# Fitting a nanobody to the helix and strand of an Xcc1710-like domain

A protein surface that mixes hydrophobic side chains with glutamates poses a chemical problem: a binder must cover the nonpolar groups without stripping the charges of water and leaving them unpaired. The site studied here, on an Xcc1710-like domain-containing protein from Pseudomonadota, presented such a mixture across a helix and a neighbouring strand. Every structure and binding outcome described below was computed, not measured.

Target sequence: MKIDLDTTPDDHYRIDAYQGGLISINGEHYTSSLIISPGKVIPDWPPSVFTDLASQHIEQIIQLKPEIIILGTGQQLYFPAPELIARIFEFEIGFEVMDTGAACRCYNLLASDKRNVAAGLIMIQP

Starting nanobody (VHH): QVQLVESGGGLVQAEGSLRLSCLVSGDRFNYYAMGWYRQAPGKQREFVARIILDVLPKYADSVRGRFTISKDNSKKTLYLQMGSLQPEDTAVYYCRLLGLFSYWGQGTQVTVSS

Computed backbone of the complex, before any changes:
């Protein structure tokens, strides 16, 4: 199933659509996990599934110096180890975890509200 | 909207104890990180203690061993048990809930007399 999102023109990266195996951002298709922020898309983010997630992957997102991090865990919601959350909080960054579909929608909302949000999106499996 | 209301502050003599409470209204009490910060006159607000996922407490070096953070989920209340209080602990103490956004209480005054 493909979920089309609002594509109203904007001055930042927006997620156009998502489905199993695919995320579309500003007309471009991505087939691997990725990091998105208003000013940058980092493709080929290493975690293919939630259990791949480790501290170095979170550090990649932190390095963008966001105000807020959203973590999309794939098809289902999974909670990261407390130690990873503590790491984010030590930088005074807001944080929420959700399934990747919800993360796509939440990212778009916050980016449209001019927030400095970064989302790590683990790809939804086909 | 989330509201945070601190209580339990007051005047206490050095070496005394106080327990601060932070009552959380709204549906965000079980967010990932909650904590206490304090601000003394003429100083910047500083970290005191936090707890993550009910199990990972962390403390500022200046309070480690004297203060204990805890939660009661059924009462939607965060606590700070403060022991061996010193005049340097005098400050307004603020409760903080951090999730997608940061929420702060209005603060409660703690005054430690010498």
């Amino acid at each position: 199933m493909k979920i089309d999102l609002d594509t109203t023109p904007d001055d930042h990266y927006r997620i156009d659509a998502y489905q199993g195996g695919l995320i579309s951002i500003n007309g471009e298709h991505y087939t691997s996990s990725l990091i998105i922020s208003p000013g940058k898309v980092i493709p080929d983010w290493p975690p293919s599934v939630f259990t791949d997630l480790a501290s170095q992957h979170i550090e990649q997102i932190i390095q963008l110096k966001p105000e807020i991090i959203i973590l999309g865990t794939g098809q289902q919601l999974y909670f990261p180890a407390p130690e990873l959350i503590a790491r984010i909080f030590e930088f005074e960054i807001g944080f929420e975890v959700m399934d990747t579909g919800a993360a796509c929608r939440c990212y778009n909302l916050l980016a449209s509200d001019k927030r400095n949000v970064a989302a790590g999106l683990i790809m939804i499996q086909p | 909207q989330v509201q945070l209301v601190e209580s339990g502050g007051g005047l206490v003599q050095a070496e005394g104890s106080l327990r601060l409470s932070c009552l959380v209204s709204g549906d965000r009490f079980n967010y990932y990180a909650m904590g206490w910060y304090r601000q003394a006159p003429g100083k910047q607000r500083e970290f005191v203690a936090r707890i993550i996922l009910d199990v990972l407490p962390k403390y500022a070096d200046s309070v480690r061993g004297r203060f204990t953070i805890s939660k009661d989920n059924s009462k939607k209340t965060l606590y700070l048990q403060m022991g061996s209080l010193q005049p340097e602990d005098t400050a307004v103490y603020y409760c903080r809930l951090l999730g997608l956004f940061s929420y702060w209480g209005q603060g409660t005054q703690v005054t430690v007399s010498s």

Residues were numbered sequentially along each chain, not by an antibody scheme. Each mutant was made from and compared with the reference, the best design so far, which was initially the starting nanobody.

## R50Y, I52F and L56F

In the binder's CDR2 loop, Arg50 grazed target Phe89 and Glu90, Ile52 rested on target Ala86 and Phe89, and Leu56 met target Pro82. Making all three aromatic was predicted to be severely damaging. No reliable binding mode emerged; the rings may have crowded the helix, although none could be blamed individually.

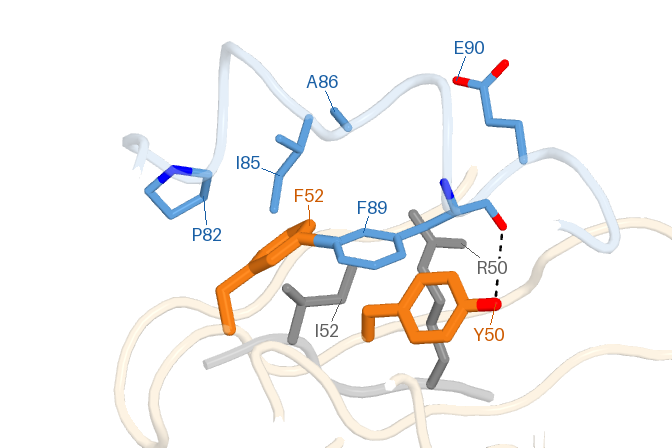
I52F and R50Y near target Ala86, Phe89 and Glu90, with old side chains in gray, new ones in orange and target residues in blue. Only one of the repeated predictions is pictured each time, with dashes for its possible hydrogen bonds; a bond that most other predictions lack is treated as absent in the text.

## Y32S

Tyr32 in CDR1 lay against target Phe79, Ile85, Glu96 and Val97 and hydrogen-bonded to Glu96. With serine, the modelled interface deteriorated. Ser32 only brushed target Phe89, apparently being too small to replace the ring.

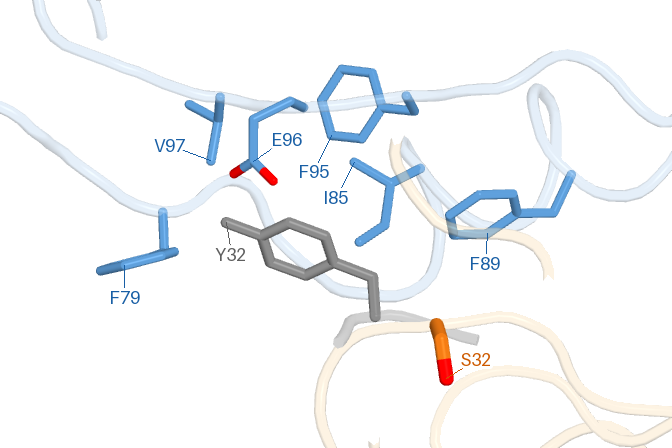
Y32S among target Phe79, Ile85, Phe89 and Glu96.

## Y32W, L100K and F101A

This mutant enlarged the Tyr32 ring and altered two CDR3 residues. Leu100 had touched target Glu96 and formed a backbone hydrogen bond with Phe95, while Phe101 had covered target Ile68, Leu110 and Arg115. The calculation strongly disfavored the combination. The nanobody could not be placed with confidence, leaving the cause unresolved.

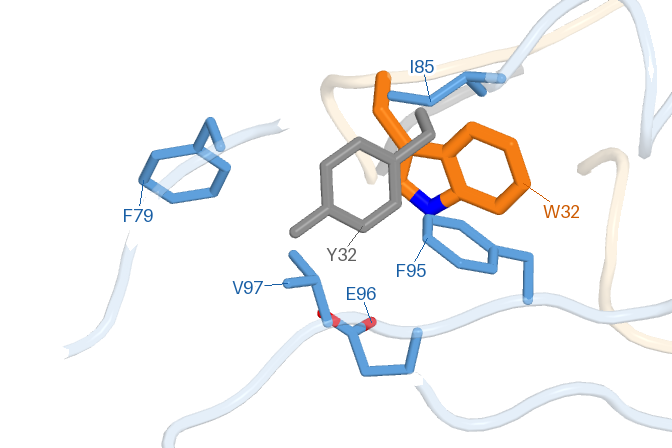
Y32W, superimposed on the reference pose, beside target Phe79, Ile85 and Glu96.

## L100V

Binder Leu100, paired through its backbone with target Phe95, was shortened to valine. The mutation was predicted to destabilize the complex. No dependable pose resulted, but valine may have lacked the reach to pack along the target strand.

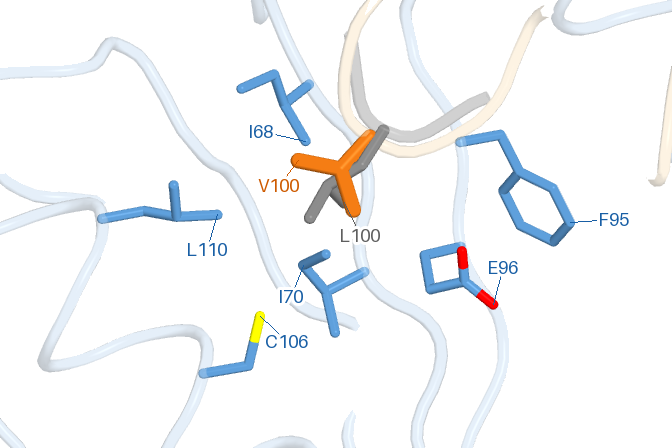
L100V near target Ile68, Phe95 and Glu96.

## Y32L, I52S and L53M

Binder Tyr32 had bridged the target's helix and strand, Ile52 had touched its Ala86 and Phe89, and Leu53 its Pro82 and Ile85. Replacing them together was predicted to diminish binding sharply. The resulting geometry was uncertain; losing both an aromatic ring and a nonpolar helix contact was one plausible cause.

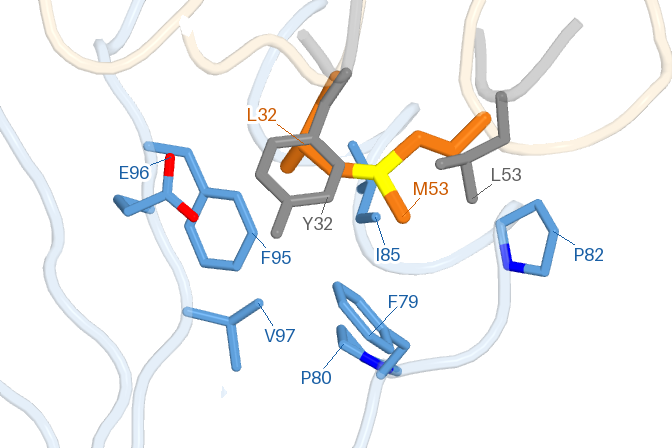
Y32L and L53M, superimposed on the reference pose, with target Phe79, Pro82 and Ile85.

## L98I

Leu98 in CDR3, which leaned on target Phe89, became its isomer isoleucine. The calculation disfavored this change. No convincing complex formed, perhaps because branching next to the backbone suited the loop poorly.

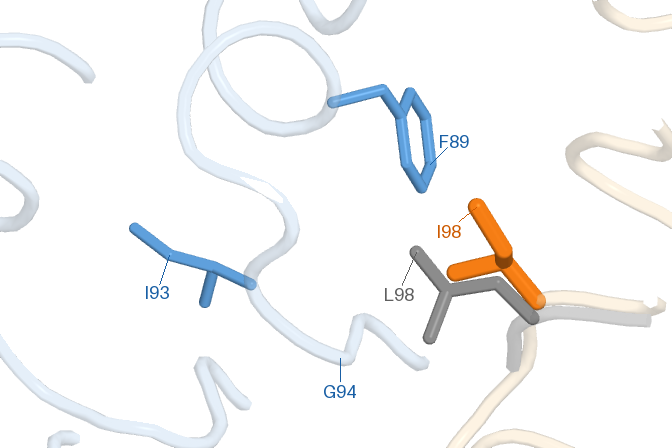
L98I beside target Phe89, Ile93 and Gly94.

## Y32F, R96H and L98R

These mutations removed the hydroxyl of binder Tyr32, a partner of target Glu96, and replaced CDR3 residues Arg96, salt-bridged to target Glu92, and Leu98, against target Phe89. Together they were predicted to be tolerated, without displacing the reference. Phe32 preserved the ring's packing, and His96 made no lasting contact. Arg98 lay on target Phe89 and hydrogen-bonded to the Glu92 backbone, possibly offsetting the lost bridge.

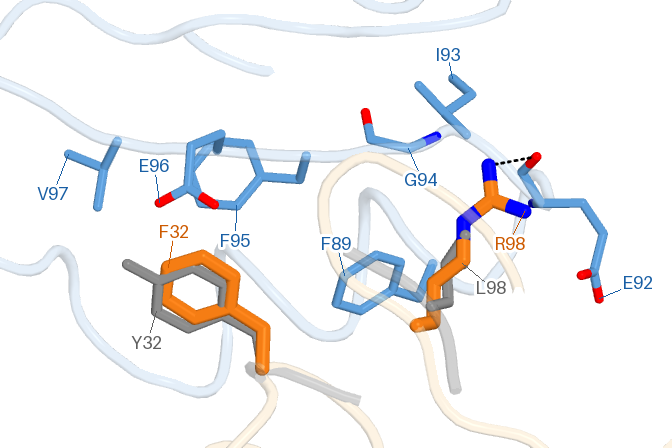
Y32F and L98R with target Phe89, Glu92 and Glu96.

## L98E

Glutamate replaced binder Leu98 beside target Phe89. Predicted binding was essentially unchanged. Glu98 still met the ring, presumably through its methylene groups. Elsewhere, binder Arg50 gained a hydrogen bond to the target's Phe89 backbone, while framework Tyr37 lost one to target Glu92.

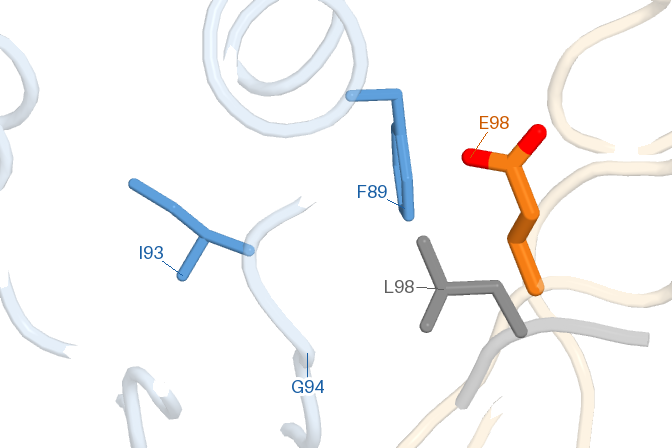
L98E near target Phe89, Ile93 and Gly94.

## K58Y

Lys58 in CDR2 formed a salt bridge with target Glu90. Tyrosine here was neither favored nor disfavored by the calculation. It settled against target Ala86 instead, suggesting that the bridge was replaceable.

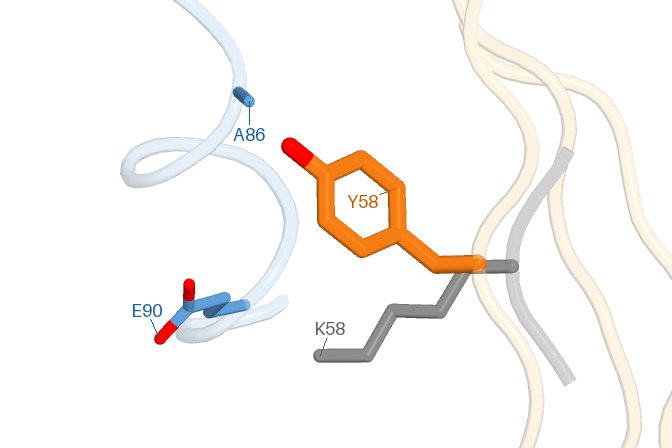
K58Y with target Ala86 and Glu90.

## G99V

Gly99 in CDR3 shared a backbone hydrogen bond with target Phe95. Introducing valine was predicted to destabilize the complex greatly. No trustworthy pose remained, and the side chain may have obstructed the close approach of the two backbones.

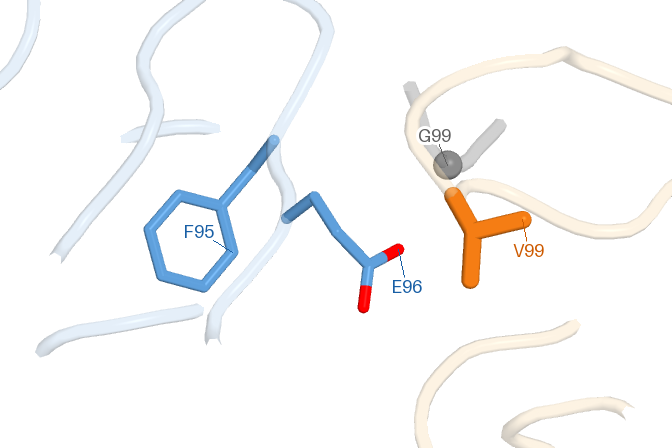
G99V beside target Phe95 and Glu96.

## Y32H

Histidine replaced binder Tyr32 over target Phe79, Ile85, Glu96 and Val97, a change predicted to be damaging. His32 kept a hydrogen bond to Glu96 but lost the packing, and binder Leu100 lost its backbone bond to target Phe95. Nonpolar coverage therefore seemed to be tyrosine's larger contribution.

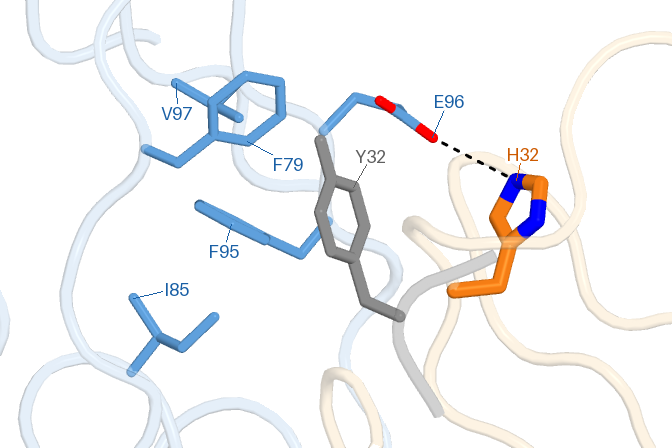
Y32H among target Phe79, Ile85, Glu96 and Val97.

## I52V

Binder Ile52, against target Ala86 and Phe89, was trimmed by one carbon. This was predicted to boost binding substantially, and the mutant became the reference. Val52 contacted target Pro82, Ile85 and Ala86, while binder Leu56 gained contact with target Glu83. The smaller side chain probably let CDR2 sit more snugly on the helix.

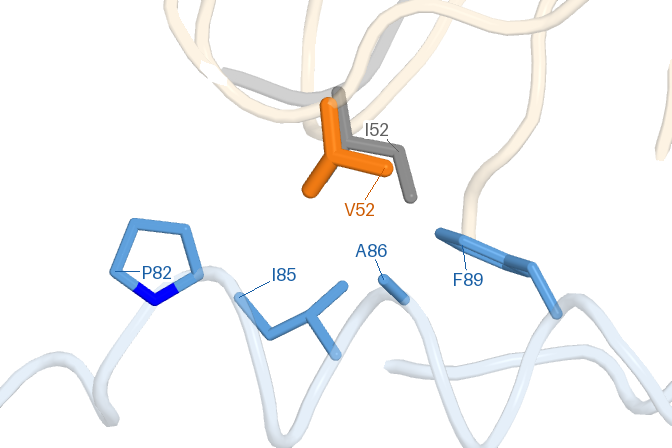
I52V with target Pro82, Ile85, Ala86 and Phe89.

## G99N

When binder Gly99, the backbone partner of target Phe95, became asparagine, the modelled interface deteriorated. The hydrogen bond survived, but binder Tyr32 lost contact with target Ile85 and Val97, and Val52 with target Pro82. Accommodating a side chain here apparently disturbed packing elsewhere.

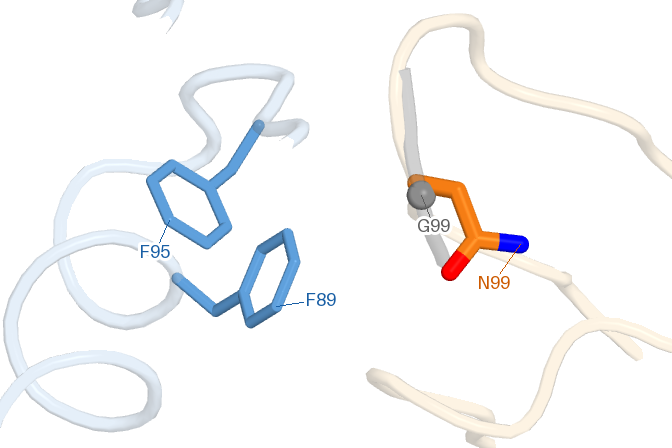
G99N near target Phe89 and Phe95.

## F101H

In this reference, binder Phe101 only skimmed target Ile68, Leu110 and Arg115. Histidine was nevertheless predicted to diminish binding. It retained just a glancing contact with Arg115, and its polarity may have suited the largely nonpolar patch less well.

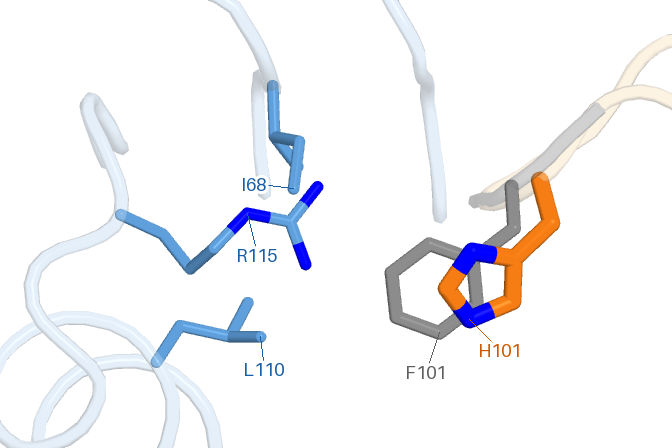
F101H beside target Ile68, Leu110 and Arg115.

## L100G

Binder Leu100 now rested on target Ile68 and Glu96, besides bonding to the Phe95 backbone. Removing its side chain was strongly disfavored by the calculation. Gly100 kept that bond and added a backbone hydrogen bond to target Glu96, which apparently could not compensate for lost packing and greater flexibility.

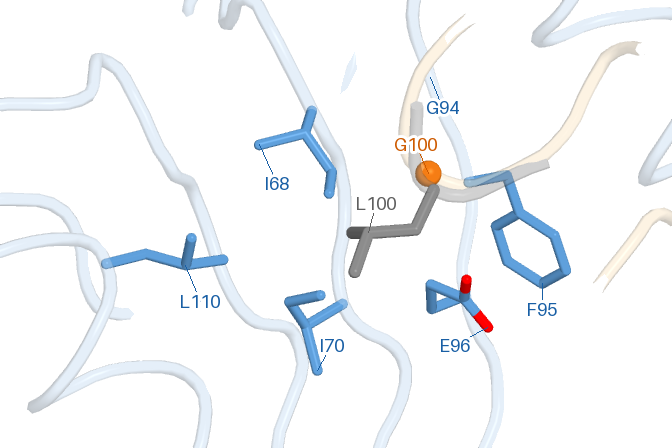
L100G with target Ile68, Phe95 and Glu96.

## L98Q

Glutamine took the place of binder Leu98 on target Phe89. The mutation was predicted to be highly advantageous and joined I52V in the reference. Gln98 touched the same ring, so the contacts did not explain the gain. A neutral amide may have suited a partly exposed position better than a hydrocarbon or a charge.

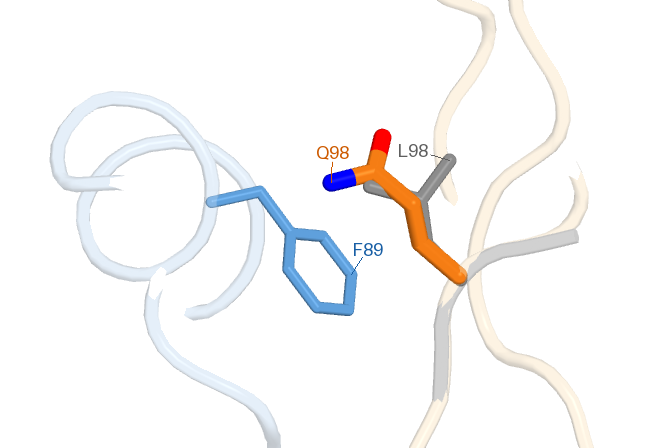
L98Q beside target Phe89.

## F101I

Binder Phe101, by now in marginal contact with target Ile68 and Arg115, became isoleucine. The change was predicted to be tolerated but was not retained. Ile101 made no persistent contact, suggesting that a ring was not essential here.

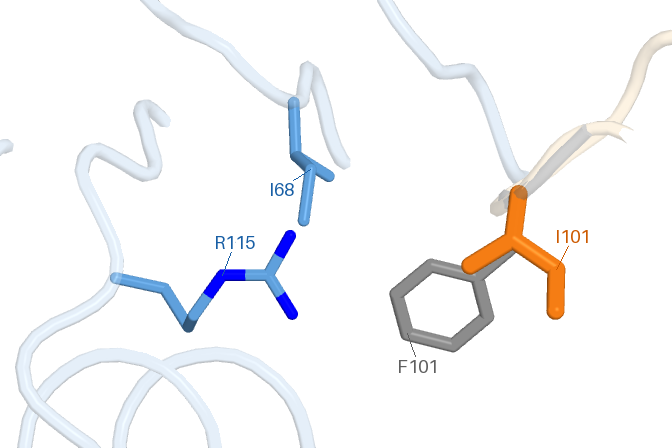
F101I near target Ile68 and Arg115.

## M34I

Met34 in CDR1 had no stable contact with the target. Isoleucine left predicted binding much the same, and the reference stood. Ile34 likewise stayed out of the interface, which probably explained the indifference.

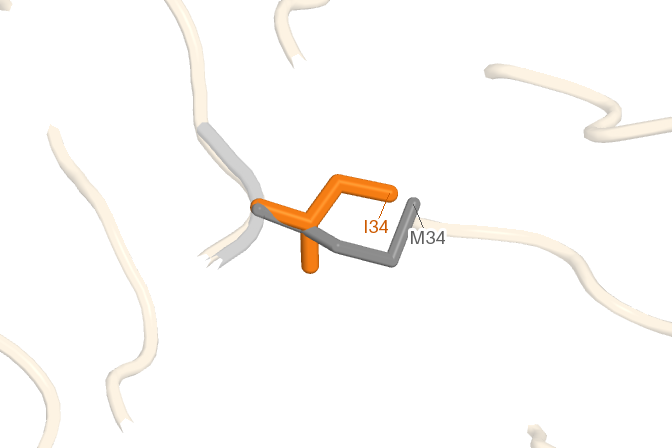
M34I, with no target residue close enough to be drawn.

## N30G, M34I and L53M

In CDR1, Asn30 grazed target Glu96 and Met34 lay outside the interface; in CDR2, Leu53 covered target Pro82 and Ile85. With all three mutated, the modelled interface improved, and this mutant became the reference. Gly30 still grazed Glu96 and Ile34 remained uninvolved, while Met53 additionally reached target Phe79. Target Glu92 gained packing from binder Tyr37 and a salt bridge from Arg50. Methionine's longer reach was a plausible contributor, but neither L53M nor N30G was tested alone.

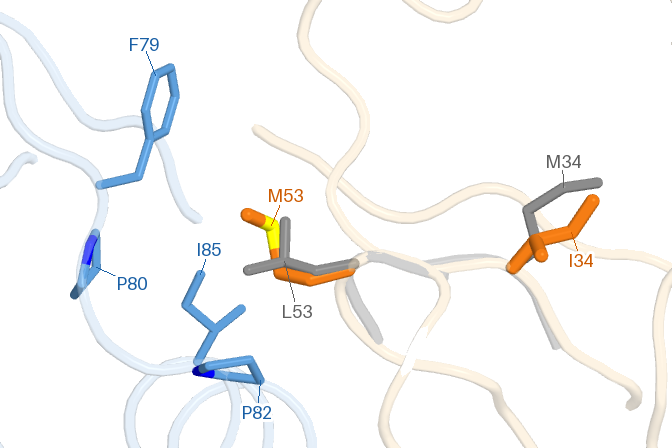
L53M and M34I with target Phe79, Pro82 and Ile85.

## The design with N30G, M34I, I52V, L53M and L98Q

The best design overall carried these five mutations. The calculation favored it strongly over the starting nanobody, and its interface was predicted with confidence.

Final sequence: QVQLVESGGGLVQAEGSLRLSCLVSGDRFGYYAIGWYRQAPGKQREFVARIVMDVLPKYADSVRGRFTISKDNSKKTLYLQMGSLQPEDTAVYYCRLQGLFSYWGQGTQVTVSS

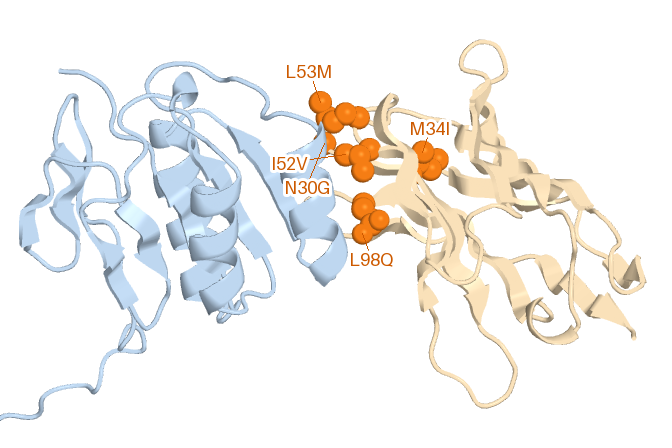
The final complex, with the target in pale blue, the binder in pale orange and the mutated side chains as orange spheres.

The predictions favored a binder that engaged both helix and strand. Between them, binder position 32 called for a largely nonpolar aromatic ring, either tyrosine or possibly phenylalanine; serine and histidine were disfavored. Around target Pro82, Ile85 and Ala86, the preferred CDR2 combined a compact Val52 with nonpolar Met53 and Leu56, whereas several aromatics introduced together fared poorly.

Along the strand, the models favored backbone pairing with target Phe95, using glycine at binder position 99 and leucine at 100. Adding a side chain at the former or shortening the latter was predicted to be damaging. Beside target Phe89, binder position 98 did best with glutamine and poorly with β-branched isoleucine.

At the margins, binder position 101 accepted phenylalanine or isoleucine, while polar histidine was disfavored. Binder Tyr37, Arg50 and Arg96 supplied polar partners for target Glu92, but individual salt bridges appeared replaceable. The predictions were less forgiving of changes to the aromatic anchor or to the residues paired with the strand.